# Fitting a nanobody to a helical patch of a DUF4287 protein

The surface covered by this nanobody lay on a DUF4287 domain-containing protein from Alphaproteobacteria. It centred on a helix face that mixed small, hydrophobic and charged residues, and extended onto nearby loops and helices.

Target sequence: MFAPPCDRIGNYAENRFDHGMTDAPIKGPASYFPSIEKKYGRPIADWQGIVRAHYPAKHMELVAILKSEHGLGHGHANAIVAHALAEDKV

Starting nanobody: EVQLVESGGGVVQPGRSLRLSCAASGFRFRRYPMHWVRQAPGKGLEWIGNIMASGYKEYNPSLKSLVTISRDDSTNTLYLQMNSLRAEDTAIYYCARLPGLTGLRILSRGAGSYWGKGTLVTVSS

Predicted complex (target, then binder):
């Protein structure tokens, strides 16, 4: 069961829910990932590869790189960076 | 340590094709975008293209019709297929792991960049 997006001007994520619904809601930075993939047209793995290629740059610098060089919004850039750093235990 | 080793260079006749390989080690290859760059005699570095973790590729527009980049994550190998080679394609070809997507701007070989030693391709009658 899925309700349509609230409105088209509300900038709602469009349906990448071809769902297979995931069982439980995603929490934390990964909750952004479907909207990130839709908005920027690139899988999360590619964004995380870009982040890793800039190591040892730190969290704030990595966010700034994604924003200034790749046009990501702050929340989306932060989600990508936070997840990559946590996964790599940096 | 990050190691990148190119192979497959040599002397080829104009109009022929050549496939270069790059063996990668010392890092989680499948997690990184990878790049090919070349340097012709007396010229600066010229970016050829990249391939992302997903397999998505970007190419230098002036070379797009001549080259194909691929990767095999099971063998940690990056490939460059070159077709219809011309004398102006004579260059040292480098495999590289570069910070970010730098296809329009190749920065100096500074921190965060990892390069192989290159393989020479000479296109000559």
């Amino acid at each position: 069961m899925f309700a349509p997006p609230c409105d088209r001007i509300g900038n709602y994520a469009e349906n990448r829910f071809d769902h297979g619904m995931t069982d439980a809601p995603i929490k934390g930075p990964a909750s952004y990932f479907p909207s990130i993939e839709k908005k920027y047209g690139r899988p999360i793995a590619d964004w995380q590869g870009i982040v890793r290629a800039h190591y040892p740059a730190k969290h704030m610098e990595l966010v700034a790189i994604l924003k200034s060089e790749h046009g990501l919004g702050h929340g989306h850039a932060n989600a990508i960076v936070a997840h990559a750093l946590a996964e790599d235990k940096v | 340590e990050v190691q990148l080793v190119e192979s497959g260079g040599g002397v080829v006749q104009p109009g022929r094709s050549l496939r270069l390989s790059c063996a990668a080690s010392g890092f989680r290859f499948r997690r990184y975008p990878m790049h090919w760059v070349r340097q012709a005699p007396g010229k600066g570095l010229e970016w050829i293209g990249n391939i992302m973790a997903s397999g998505y590729k970007e190419y230098n527009p002036s070379l797009k019709s001549l080259v194909t980049i691929s990767r095999d994550d099971s063998t940690n190998t990056l490939y460059l297929q070159m077709n219809s080679l011309r004398a102006e394609d004579t260059a040292i070809y480098y495999c590289a792991r570069l910070p970010g997507l730098t296809g329009l701007r190749i920065l100096s070989r500074g921190a965060g960049s990892y390069w192989g030693k290159g393989t020479l391709v000479t296109v000559s009658s």

Residues are numbered sequentially along each chain, not by an antibody scheme. In the starting design, CDR1 lay over target G49, R52 and A53, CDR2 gathered around target D46, and CDR3 reached target H54 and H70.

All structures and binding effects here were computed, so experiments might show something different. Each mutant was built from and compared with the reference, the best design so far, which was initially the starting nanobody.

## 1. Y32R and S54T

Together, Y32R and S54T were predicted to impair binding severely. In the reference, binder Y32 rested against target R52 and A53, while binder S54 touched target P43 and hydrogen-bonded to target D46. The mutant could not be placed reliably. An arginine beside target R52 may have been repelled, but this pair could not separate the two edits.

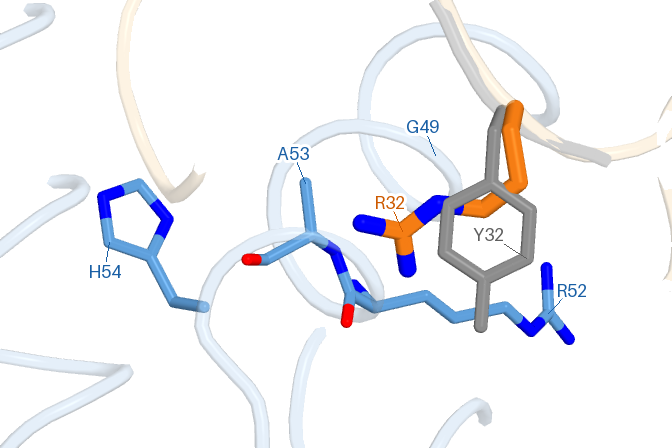
Y32R laid onto the reference pose near target G49, R52, A53 and H54, with the old side chain gray, the new one orange and target residues blue. The close-ups each come from a single predicted structure, whose polar contacts are dashed; the text goes by what most predictions agree on, which may be fewer bonds.

## 2. R31S

R31S, in CDR1, was predicted to impair binding. Binder R31 had formed salt bridges with target E87 and D88 and leaned against target R52 despite their like charges. The mutant's position was uncertain, but serine was plausibly too short to preserve that packing.

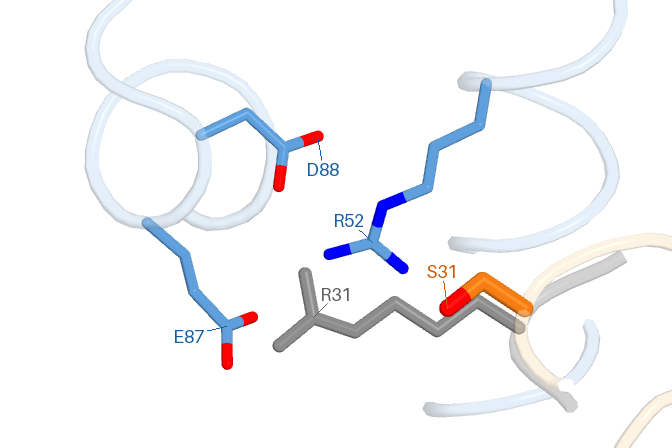
R31S with target R52, E87 and D88.

## 3. M52W and A53Y

The CDR2 edits M52W and A53Y were predicted to impair binding. Binder M52 had lain against target D46 and I50, while binder A53 touched target A45 and hydrogen-bonded through its backbone to target D46. No dependable pose emerged. Two aromatic rings may have been too bulky for such a close approach.

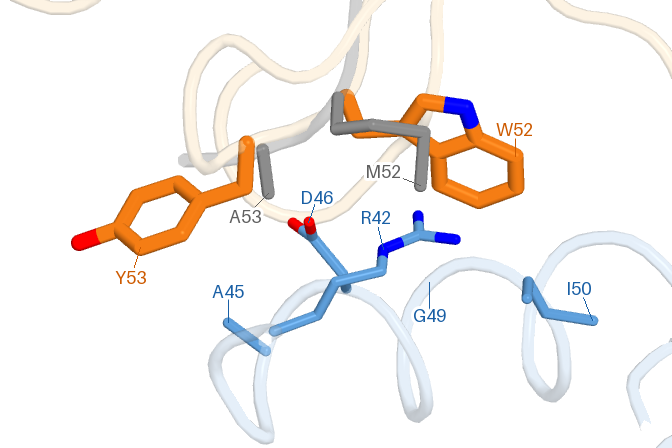
M52W and A53Y with target R42, A45, D46, G49 and I50.

## 4. S54T

On its own, S54T was predicted to impair binding. Binder S54 had held target D46 through both backbone and side-chain hydrogen bonds. Threonine keeps the hydroxyl, but its extra methyl may have disturbed that geometry, though the mutant's contacts were unresolved. The loss was smaller than in mutant 1, suggesting that Y32R had done additional harm there.

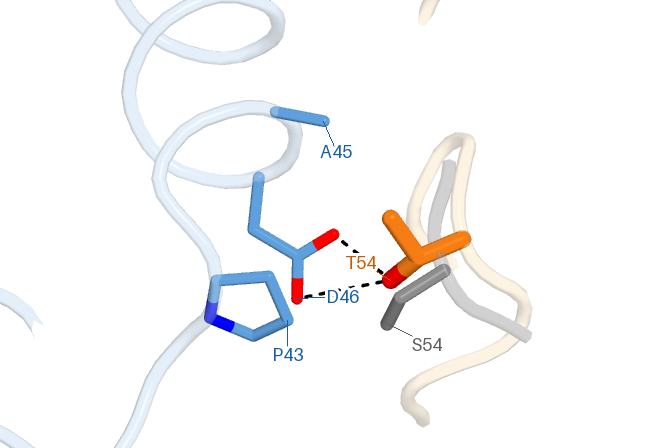
S54T with target P43, A45 and D46.

## 5. A53K and Y56W

Combining A53K with Y56W was predicted to impair binding. Binder A53 had sat against target A45 and D46, whereas binder Y56 only grazed target R42 and D46. Lysine may not have fitted the alanine's space, but without a trustworthy pose or single edits, the cause stayed open.

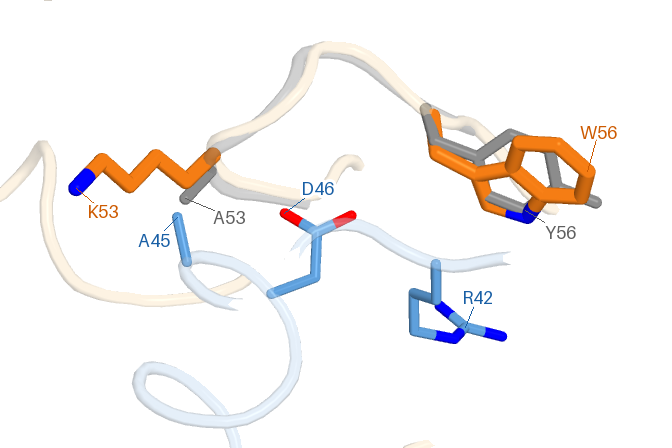
A53K and Y56W laid onto the reference pose near target R42, A45 and D46.

## 6. R31N and P33Y

R31N with P33Y was predicted to impair binding. The edits removed the arginine that met target R52, E87 and D88, and the proline that lay on target G49. Glycine lets a partner come very near a helix, so tyrosine may have crowded that spot. The mutant had no clear placement, and either edit could have been responsible.

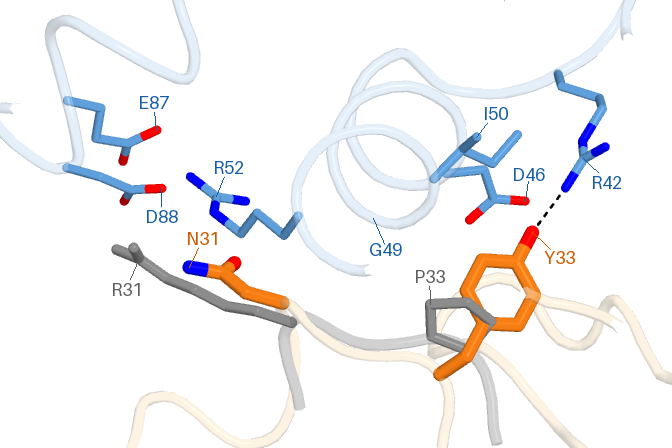
R31N and P33Y with target residues including G49, R52, E87 and D88.

## 7. Y32W

The aromatic swap Y32W was predicted to impair binding. Tyrosine's packing against target R52 and A53 gave way to an uncertain pose. Taken with mutant 1, this suggested that the site suited tyrosine's particular size and shape.

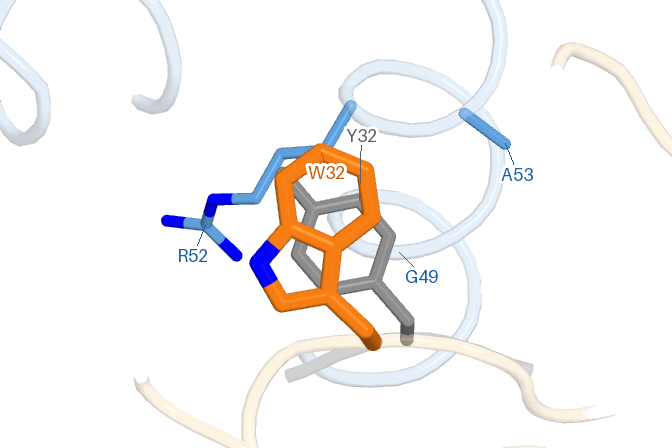
Y32W with target G49, R52 and A53.

## 8. M52L

M52L was predicted to improve binding, and this mutant became the reference. Leucine kept methionine's contact with target D46 but not with target I50, and binder S54 lost its packing against target P43. These contacts did not explain the gain. One possibility is that leucine, being less flexible, cost less to hold in place.

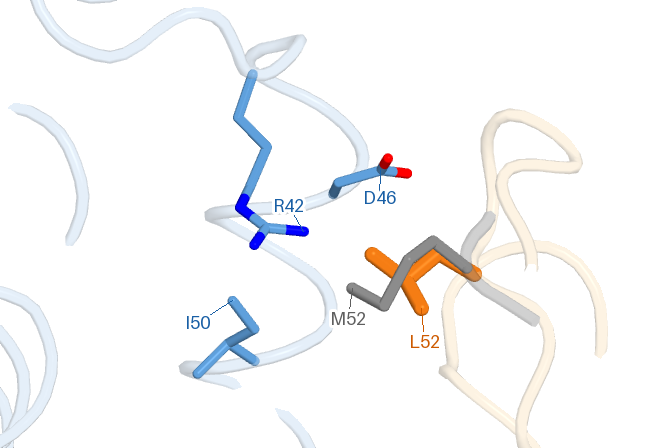
M52L with target R42, D46 and I50.

## 9. G103P

G103P, in CDR3, was predicted to leave binding about the same. Neither glycine nor proline made a lasting contact with the target, and the loop apparently tolerated a stiffer backbone here. The reference was unchanged.

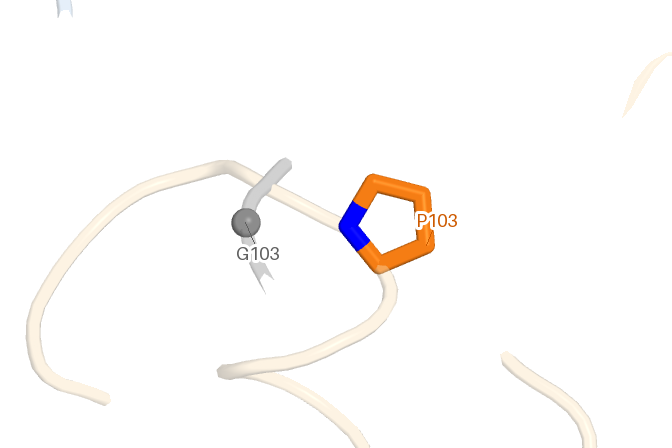
G103P, with the old binder laid onto the new pose and no target residue close enough to draw.

## 10. R31I and S54H

The pair R31I and S54H was predicted to impair binding. The nanobody adopted a different pose: binder I31 met target V90 instead of R52, E87 and D88, and binder H54 lay against target R52 and E87. Losing serine's hydrogen bonds to target D46 may have allowed the shift, so the mutant said little about isoleucine alone.

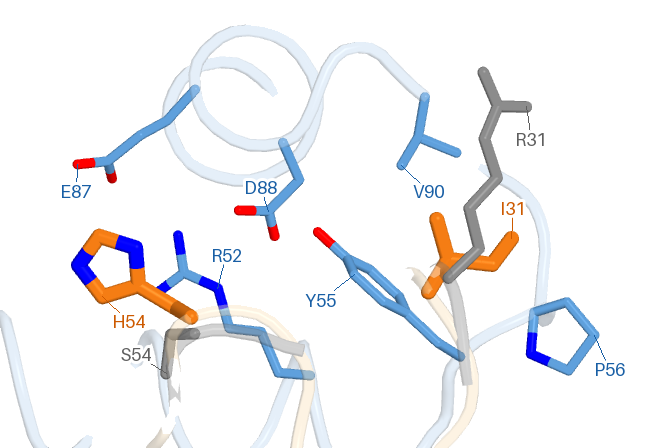
R31I and S54H, with the old binder laid onto the new pose, near target residues including R52, E87, D88 and V90.

## 11. S54D and G100R

S54D plus G100R was predicted to impair binding greatly. Binder S54 had hydrogen-bonded to target D46, and the backbone of binder G100 to target H54. No convincing complex was modelled. Aspartate could have repelled target D46, and arginine could have obstructed the close approach of CDR3, but their shares were unknown.

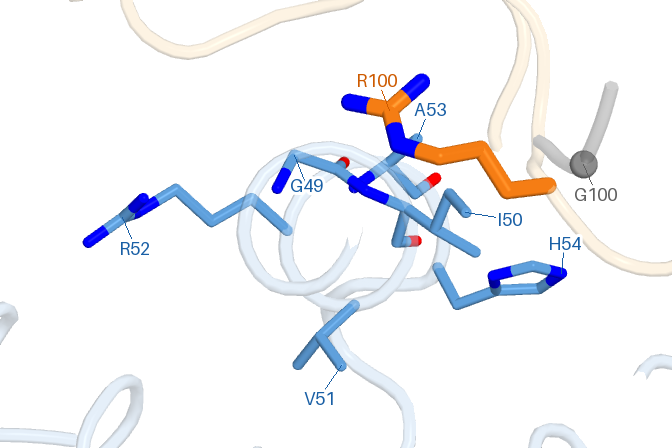
G100R laid onto the reference pose beside target G49 through H54.

## 12. Y32E and L98V

Y32E and L98V together were predicted to impair binding sharply. Binder Y32 had covered target R52 and A53, while binder L98 only brushed that alanine. The mutant's pose was unreliable. Glutamate might seem a natural partner for target R52, yet losing the ring may have outweighed any attraction. A contribution from L98V could not be excluded.

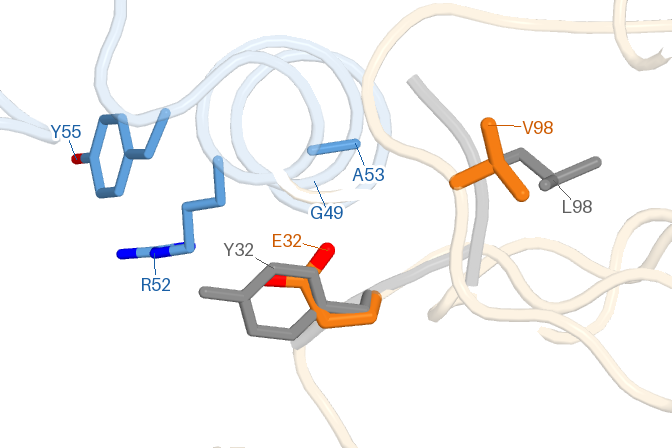
Y32E and L98V laid onto the reference pose near target G49, R52, A53 and Y55.

## 13. P99T

The single edit P99T was predicted to impair binding severely. Binder P99 made only light contact with target A53 and H54 in this reference, yet the mutant could not be positioned with confidence. Since proline restricts the backbone, it may have shaped CDR3 so that neighbouring binder G100 and L101 could reach the target.

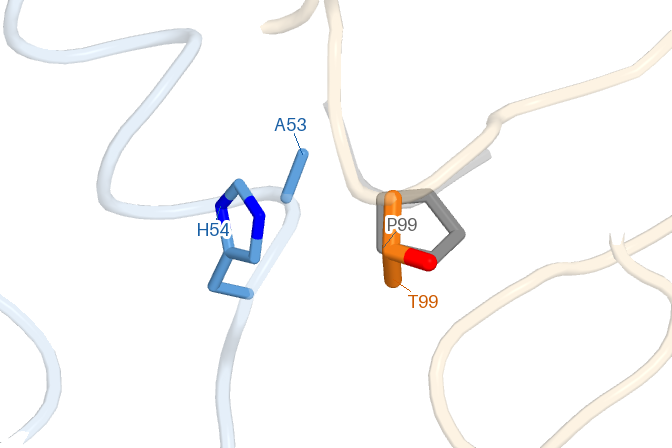
P99T with target A53 and H54.

## 14. R31L

R31L was predicted to improve binding and joined M52L in the reference. Leucine gave up the salt bridges to target E87 and D88 but still lay against target R52, now without a like charge beside it. Serine had also removed the charge and fared worse, so the likely benefit was relief of repulsion with enough side chain left to pack.

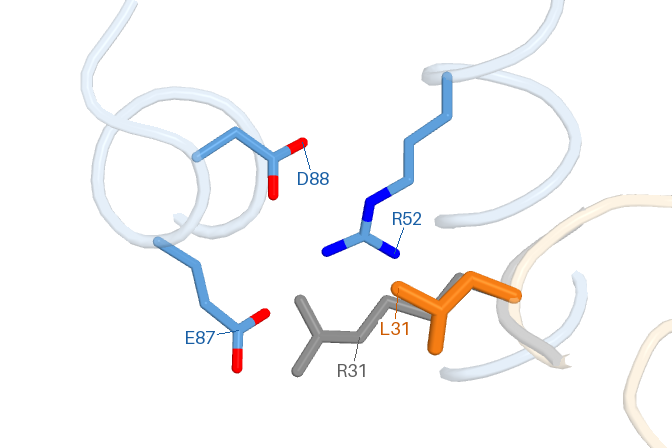
R31L with target R52, E87 and D88.

## 15. G103P and G112S

G103P combined with G112S was predicted to improve binding, and both edits were carried forward. Binder G112 had only skimmed target A53 and Y55, whereas serine hydrogen-bonded to the backbone of target Y55. Loops often leave backbone groups free for such bonds. Binder P103 still had no persistent contact, and its neutral result in mutant 9 made G112S the likelier source of the gain.

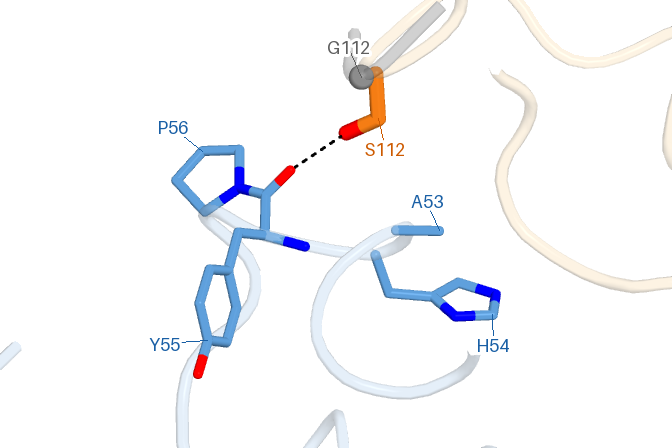
G112S with target A53, H54, Y55 and P56.

## 16. L98F

L98F was predicted to impair binding and was not kept. Leucine and phenylalanine both made only marginal contact with target A53, so the contacts offered no explanation. The larger ring may have disturbed the base of CDR3.

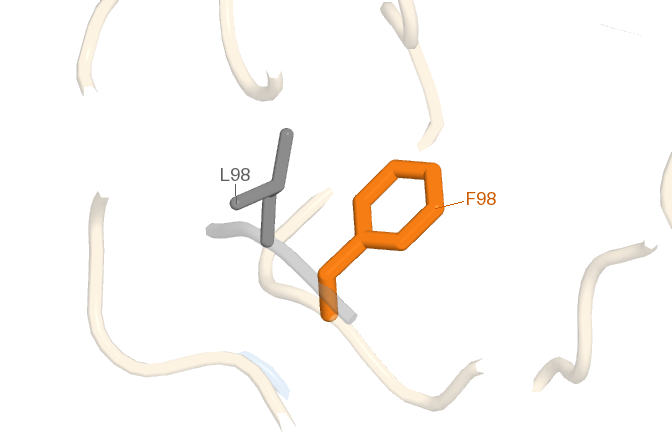
L98F, with no target residue close enough to draw.

## The best design and what this target wants

Mutant 15, carrying R31L, M52L, G103P and G112S, ranked best overall. Together its edits were predicted to improve binding greatly over the start, and its interface was modelled with confidence.

Final nanobody: EVQLVESGGGVVQPGRSLRLSCAASGFRFRLYPMHWVRQAPGKGLEWIGNILASGYKEYNPSLKSLVTISRDDSTNTLYLQMNSLRAEDTAIYYCARLPGLTPLRILSRGASSYWGKGTLVTVSS

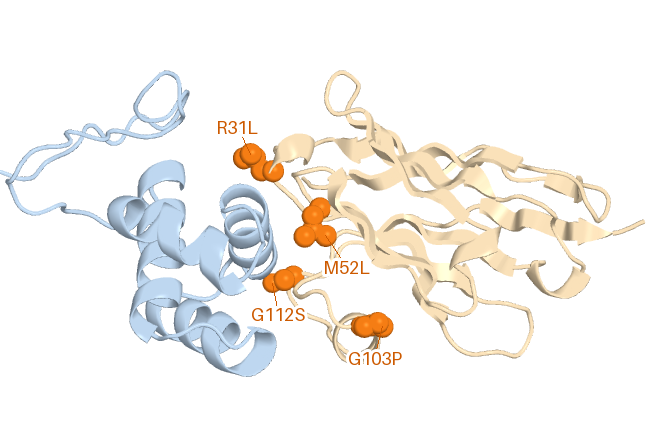
The final complex, with the target pale blue, the binder pale orange and side chains that differ from the start shown as orange spheres.

In CDR1, the predictions favored uncharged packing by binder L31, Y32 and P33 over target G49, R52 and A53. In CDR2, they favored leucine at binder position 52, followed by small residues, A53 and S54, that hydrogen-bonded to target D46. In CDR3, they favored binder P99 and G100 beside target H54, and probably a small hydroxyl side chain at binder position 112 for the backbone of target Y55.

Binder L101 also covered target I50 and H70, while binder R28 and R109 formed salt bridges with target D88 and E69, respectively. None of these positions was varied.

The predictions argued against positive charge next to target R52, serine at binder position 31, larger rings at binder positions 32 and 98, and replacing binder S54 or P99. Bulk at binder positions 33, 52, 53 and 100 also looked unfavorable, although that evidence came only from paired edits.